The target is a DinB family protein from Chloroflexota. The site considered here is a mostly helical surface, bordered by a loop, that mixes hydrophobic and charged side chains.

Target sequence: MTVYSGTFASTPDATAVDLKDPLAEAREKLRQAARLPFHAHQPHSWQTSFRQLVADARIDVRRHIWTAALPDSPLNEVENREPRLLSKVGVQREEHESFAARADELVDEASAPGEVDIWKMIELGEKAILLEMALARHHNRLMQLVYETTLRDLGEAG

The binder is an antibody Fv, with its heavy chain (HC) and light chain (LC) each numbered sequentially.

Starting design: VH: QVQLVQSGAEVKKPGASVKVSCKASGYTFTDHIMEWVRQAPRQGLEWMGEILPQLGVTRLNQKFKDRVTMTRDTSTSTVYMELSSLRSEDTAVYYCARQGLLLRMDYWGQGTLVTVSS VL: DIVMTQTPLSLSVTPGQPASISCRSSQSVELIAGVYLLYWYLHKPGQPPQLLIYEVSNRASGVPDRFSGSGSGTDFTLKISRVEAEDVGVYYCMQAVQAPYTFGGGTKVEIK

The predicted pose of the binder on its target:
Amino acid sequence: MTVYSGTFASTPDATAVDLKDPLAEAREKLRQAARLPFHAHQPHSWQTSFRQLVADARIDVRRHIWTAALPDSPLNEVENREPRLLSKVGVQREEHESFAARADELVDEASAPGEVDIWKMIELGEKAILLEMALARHHNRLMQLVYETTLRDLGEAG
Amino acid sequence: QVQLVQSGAEVKKPGASVKVSCKASGYTFTDHIMEWVRQAPRQGLEWMGEILPQLGVTRLNQKFKDRVTMTRDTSTSTVYMELSSLRSEDTAVYYCARQGLLLRMDYWGQGTLVTVSS
Amino acid sequence: DIVMTQTPLSLSVTPGQPASISCRSSQSVELIAGVYLLYWYLHKPGQPPQLLIYEVSNRASGVPDRFSGSGSGTDFTLKISRVEAEDVGVYYCMQAVQAPYTFGGGTKVEIK
């Protein structure tokens, strides 16, 4: 648990959702990468920092995909409990493939040999924020699916 | 709250130059690329180039060769576009536009009519 | 330079009926896997252009949901499900994947 994040630890009935959620970690690193300052005289410093942040974000994206495939993942619970949501579950899984491909491309471009100019730095930053926003939308849609499964369950039980 | 206010209409003779200003307010001026787009009468939109205000670095449409210059003044939050060696086909409305997230032109100036006539 | 070709050049629509505008690029406008830098602008007389759609299908703030965009590769479409009087103007597609950024030739939409 992070030093400043006690919310999940202080909720006795909460699942073991770690505040180090891989999507949240990936999104933060992608935001940091997109906000790296532009210095015309220090392209190597920018490039080194950007590469490290996006490489670490790629690892976090892969962690999310791996944990989403576990039998007890929230996505698998939705799939097992709500046949009416199966197409939306399928969209979530298709997005995983897209995220993996986009993260790989971003790391490959950031790791390409040679000096980057300011316009390439801007392009790479845009690709990073585009992926961050896609991860954010993916997370929000997943939370909506979980909520719909929970809400439907409560209504039918009650 | 974002505003881009451009300088007023200009009438010029062929061979002259024009310098159009675009004053930005309502956001952090140096955080956004500024675009210049023009529209000649009964024609479509045409991208002229862009400037990164933080560094003053530009990227220009080669169609204008060496006739266009873009500059900025960070102390007044203003960008400028100067088009030299004017021709009658340069008669157009010239727009500045802010580049927002995802490379979109989200806010536009009101436009500046430049008329080139003998 | 990437050439953007719009069809039709003009469209006269009965109010309440759908409209569809095609945009075709001379080469891919894909920035990264699955992300296309394709935009739609509306230019009404006496006003500056306004952004309608970014990245093929995302509506800009304040744009009604009767506007939708779709497409991939080099073929893109803007649809207006029910044309209203306020929708009159010239619609432009634009690519921003490669400088110079280029616009389509425009499609004038009028009410019958």

Every structure and every effect on binding described here is computed, not measured. Each candidate is made from, and compared with, the best design so far, called the parent.

## Candidate 1: LC 31

Briefly, what does LC Leu31 to Glu do to binding?

Result: It is predicted to impair it. The mutation puts a negative charge in place of a hydrophobic side chain in CDR-L1. Neither design docks reliably, so contacts cannot explain the loss. Leucine stays.

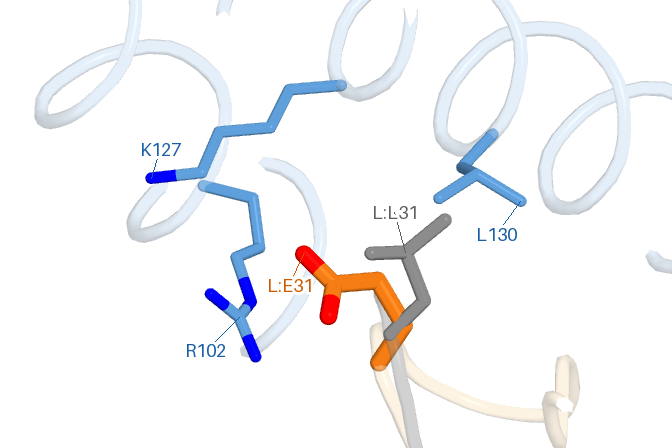
LC Leu31 to Glu, superimposed, with the old side chain gray, the new one orange, and target Arg102, Lys127 and Leu130 blue. Dashes in these pictures mark polar contacts in a single prediction; the text counts only contacts that most of the models share.

## Candidate 2: HC 59 and 102

How should HC Arg59 to Ile with HC Leu102 to Val rank against the parent?

Result: Below it in predicted binding. CDR-H2 loses a positive charge and a CDR-H3 side chain gets shorter. The binder's placement remains uncertain, and neither mutation can be blamed alone. Both are dropped.

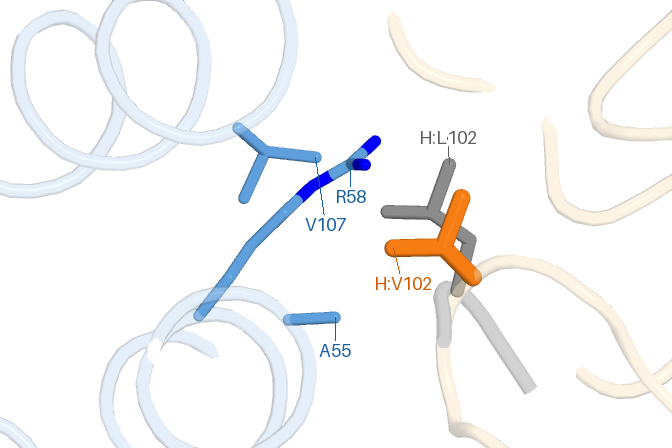
HC Leu102 to Val, superimposed, with target Ala55, Arg58 and Val107.

## Candidate 3: LC 32

Is the LC Ile32 to His variant predicted to bind more strongly?

Result: No, it appears comparable. A polar ring replaces a branched hydrocarbon in CDR-L1, but there is still no dependable complex to interpret. The starting design remains the parent.

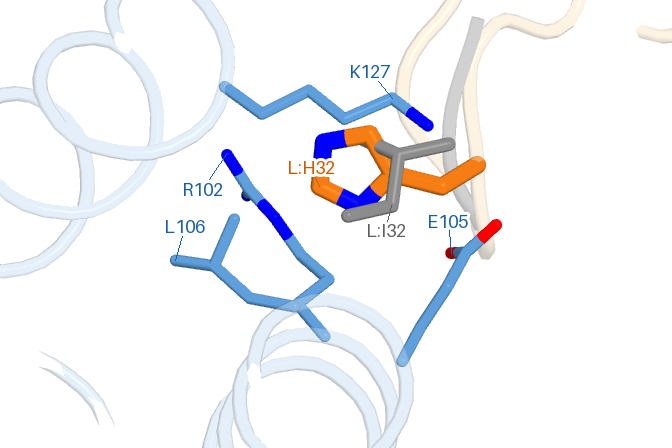
LC Ile32 to His, with target Arg102, Glu105, Leu106 and Lys127.

## Candidate 4: HC 103 and 105

What happens to affinity when HC Leu103 to Arg and HC Met105 to Leu enter CDR-H3?

Result: Predicted affinity rises sharply. The binder, previously hard to place, now takes a defined pose. HC Arg103 forms salt bridges with target Glu123 and Glu126 and rests against the latter, while HC Leu105 makes no lasting target contact.

The two glutamates lie about one helical turn apart, and arginine can pair with both, which leucine cannot do. That is the likeliest explanation, although an indirect contribution from HC Leu105 is possible. Both mutations are carried forward.

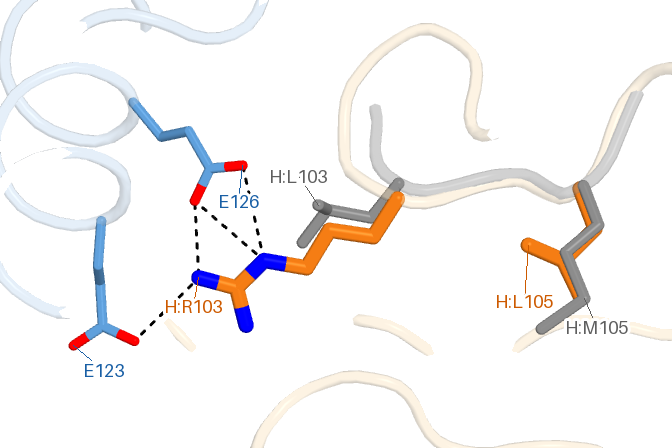
HC Leu103 to Arg and HC Met105 to Leu, superimposed, with target Glu123 and Glu126.

## Candidate 5: LC 32

Does LC Ile32 to Val enhance binding?

Result: Yes, it is predicted to. Isoleucine lies against target Arg102, Lys127 and Leu130, whereas valine, one carbon smaller, keeps only the first two. The smaller group may fit more comfortably, but the contacts alone do not explain the gain. Valine joins the parent.

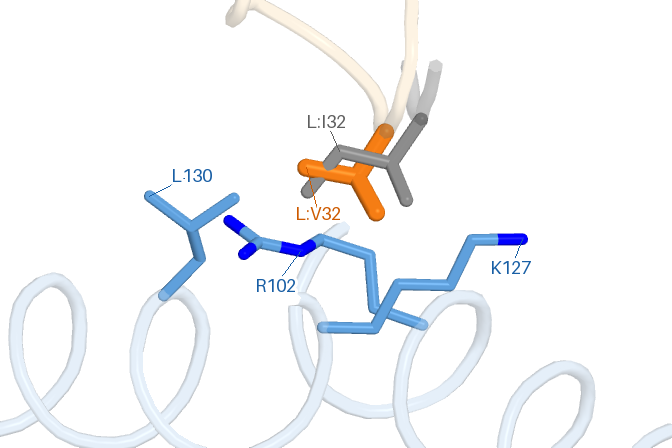
LC Ile32 to Val, with target Arg102, Lys127 and Leu130.

## Candidate 6: HC 33 and 51

Any binding penalty or bonus from HC Ile33 to Tyr with HC Ile51 to Val?

Result: A large predicted penalty. In the parent, HC Ile33 of CDR-H1 sits against target Ser5 and Trp119, and HC Ile51 of CDR-H2 only grazes that tryptophan. The variant no longer docks convincingly. A bulky tyrosine may crowd the target's indole ring, though the two mutations are not tested separately. Neither is kept.

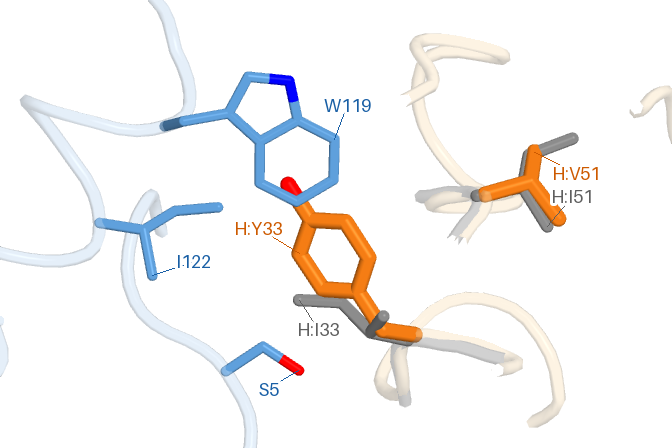
HC Ile33 to Tyr and HC Ile51 to Val, superimposed, with target Ser5, Trp119 and Ile122.

## Candidate 7: HC 59

In short, how does HC Arg59 to Thr affect binding?

Result: It is predicted to impair it severely. Arginine lies against target Trp119, which threonine hardly reaches. A long side chain ending in a flat, charged group suits an aromatic ring, and a short branched one probably cannot cover it. Arginine stays.

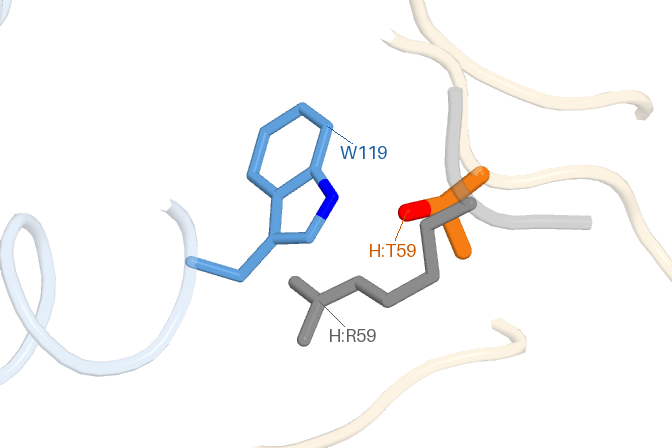
HC Arg59 to Thr, with target Trp119.

## Candidate 8: HC 101

Where should HC Leu101 to Ile rank against the parent?

Result: Level with it in predicted binding. This CDR-H3 leucine touches target Thr7 and Phe8, while isoleucine holds no consistent contact. Those contacts near the target's N-terminus therefore seem to contribute little. The parent is unchanged.

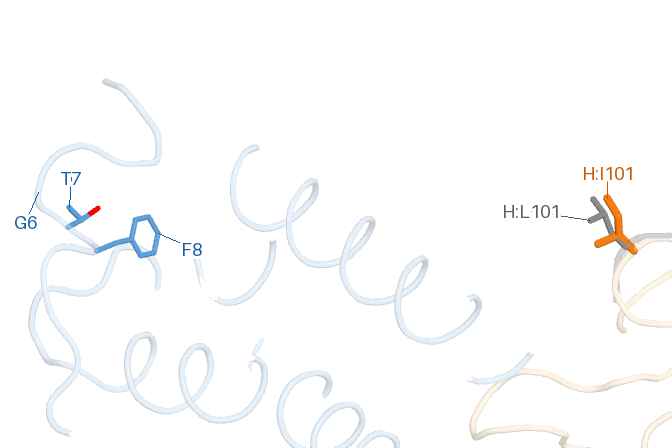
HC Leu101 to Ile, with target Gly6, Thr7 and Phe8.

## Candidate 9: HC 32 and LC 33

Is HC His32 to Thr with LC Ala33 to Glu predicted to bind more strongly?

Result: No, it appears comparable. Neither side chain at HC 32 steadily engages the target. At LC 33, a glancing contact with target Arg102 gives way to a hydrogen bond with target Ser98. Such a bond may merely repay the cost of taking polar groups out of water. Neither mutation is kept.

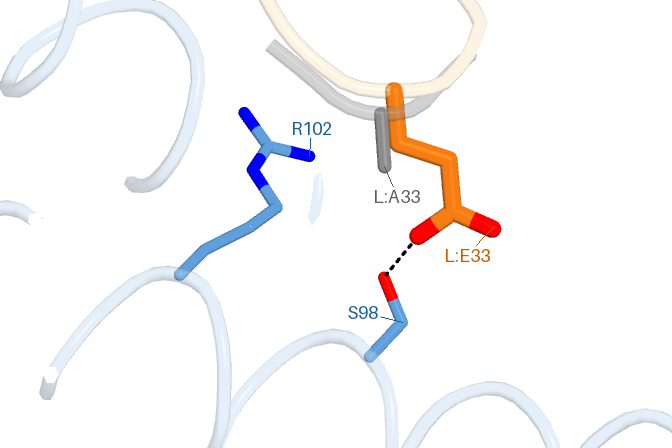
LC Ala33 to Glu, with target Ser98 and Arg102.

## Candidate 10: HC 52 and 101

What happens to affinity with HC Leu52 to Ile and HC Leu101 to Tyr?

Result: Predicted affinity holds steady. In CDR-H2, HC Ile52 keeps leucine's contact with target Ile118 and adds target Tyr4 and Trp119. However, HC Ile33 loses target Trp119, and HC Val57 loses target Ile118. HC Tyr101 retains target Phe8 but not Thr7. Packing seems to be redistributed without net gain, and the parent stands.

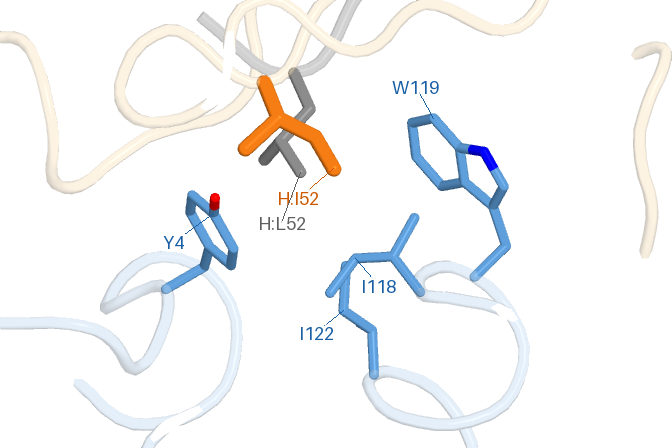
HC Leu52 to Ile, with target Tyr4, Ile118, Trp119 and Ile122.

## Candidate 11: HC 101

Does HC Leu101 to Phe enhance binding?

Result: Yes, modelled binding improves. The pose shifts, and the side chain leaves target Thr7 and Phe8 for Ile129 and Met133 on the target helix. These hydrophobic partners plausibly suit a nonpolar ring.

Tyrosine does not make this move in candidate 10, perhaps because of its hydroxyl or the accompanying mutation, so a ring alone is no guarantee. Phenylalanine is carried forward.

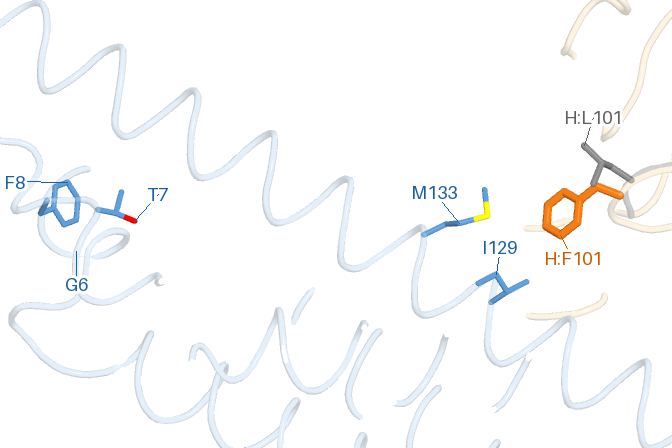
HC Leu101 to Phe, with target Gly6, Thr7, Phe8, Ile129 and Met133.

## Candidate 12: HC 52 and LC 32

Any binding bonus or penalty from HC Leu52 to Trp with LC Val32 to Asp?

Result: A predicted penalty. HC Leu52 now brushes target Phe38, Ile118, Trp119 and Ile122. Tryptophan settles against Ile118 alone, and the backbone hydrogen bond between HC Thr58 and target Trp119 disappears.

LC Asp32 trades valine's packing against target Arg102 and Lys127 for a salt bridge to that arginine, but also comes close to target Glu105. Repulsion between the acids, lost packing or tryptophan's bulk could each be responsible. Both mutations are dropped.

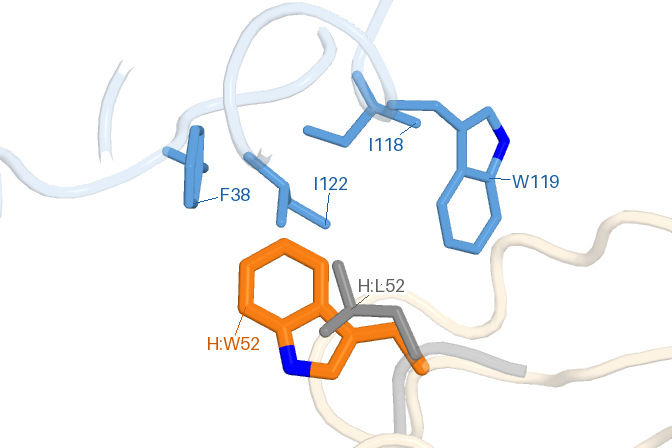
HC Leu52 to Trp, with target Phe38, Ile118, Trp119 and Ile122.

## Candidate 13: HC 58

Briefly, what does HC Thr58 to Pro do to binding?

Result: It has no clear predicted effect. The backbone hydrogen bond to target Trp119 gives way to a faint touch, while HC Leu52 closes against that tryptophan. Either the new packing compensates or the bond is worth little. Threonine stays.

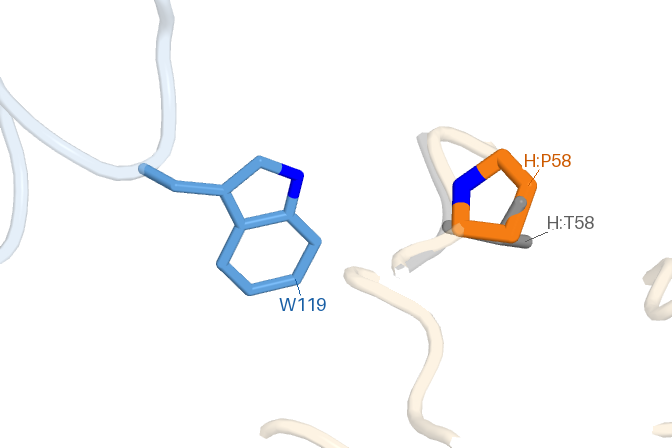
HC Thr58 to Pro, with target Trp119.

## Candidate 14: HC 103 and LC 96

How should HC Arg103 to Met with LC Ala96 to Arg rank against the parent?

Result: Far below it in predicted binding. Methionine touches target Glu126, but both salt bridges are gone. The pose shifts, HC Phe101 loses target Ile129, and HC Leu102 loses target Glu126. LC 96, in CDR-L3, has no stable target contact before or after.

Together with candidate 4, this suggests that the positive charge matters where it can reach the glutamates, although LC Arg96 may do harm of its own. The parent is retained.

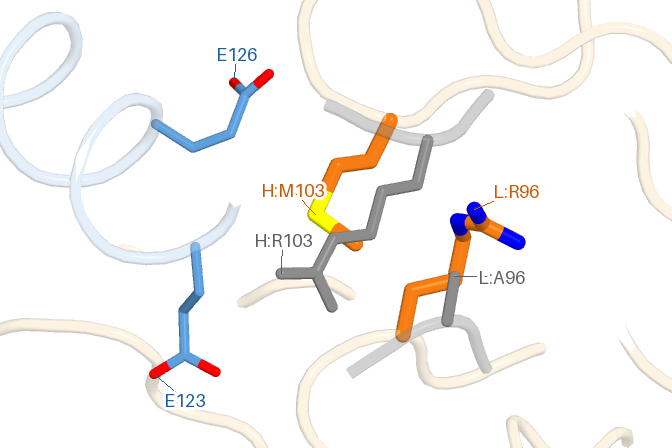
HC Arg103 to Met and LC Ala96 to Arg, with target Glu123 and Glu126.

## Candidate 15: LC 31

Is the LC Leu31 to Phe variant predicted to bind more strongly?

Result: No, it appears comparable. Phenylalanine keeps leucine's contacts with target Glu123 and Lys127 and adds Glu126 and Leu130. Nearby, LC Ala33 gains packing against target Arg102, but LC Val35 loses target Leu130. The ring may partly be taking over a neighbour's job. Leucine stays.

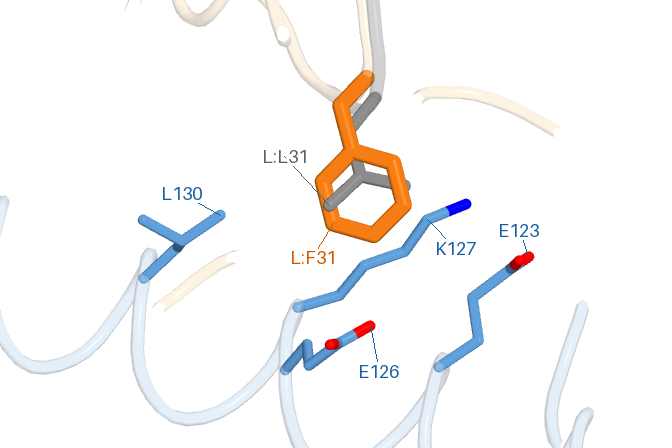
LC Leu31 to Phe, superimposed, with target Glu123, Glu126, Lys127 and Leu130.

## What this target wants

The best design is candidate 11, which is predicted to bind far better than the start. It carries HC Leu101 to Phe, HC Leu103 to Arg, HC Met105 to Leu and LC Ile32 to Val.

Final design: VH: QVQLVQSGAEVKKPGASVKVSCKASGYTFTDHIMEWVRQAPRQGLEWMGEILPQLGVTRLNQKFKDRVTMTRDTSTSTVYMELSSLRSEDTAVYYCARQGFLRRLDYWGQGTLVTVSS VL: DIVMTQTPLSLSVTPGQPASISCRSSQSVELVAGVYLLYWYLHKPGQPPQLLIYEVSNRASGVPDRFSGSGSGTDFTLKISRVEAEDVGVYYCMQAVQAPYTFGGGTKVEIK

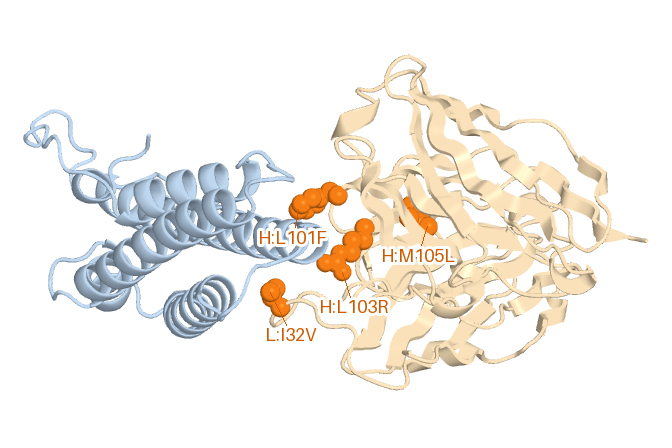
The final complex, with the target pale blue, the binder pale orange, and side chains that differ from the start as orange spheres.

The predictions favor a CDR-H3 that matches both the acidic and the hydrophobic parts of the target helix. That means arginine at HC 103 for target Glu123 and Glu126, and phenylalanine at HC 101 for target Ile129 and Met133. Between them, HC Leu102 covers target Glu126 and Leu130.

They also favor close packing around target Ile118 and Trp119. The long side chain of HC Arg59 has the clearest support, and HC Ile33, Glu50, Leu55, Val57 and Thr58 complete this patch. In CDR-L1, they favor hydrophobic side chains: valine at LC 32 against target Arg102 and Lys127, and leucine or phenylalanine at LC 31.

The predictions argue against shortening HC Arg59 or placing glutamate at LC 31. Less certainly, because the mutations come in pairs, they disfavor removing the charge at HC 103, large rings at HC 33 or 52, and aspartate at LC 32. An added contact is best judged together with what its neighbours lose.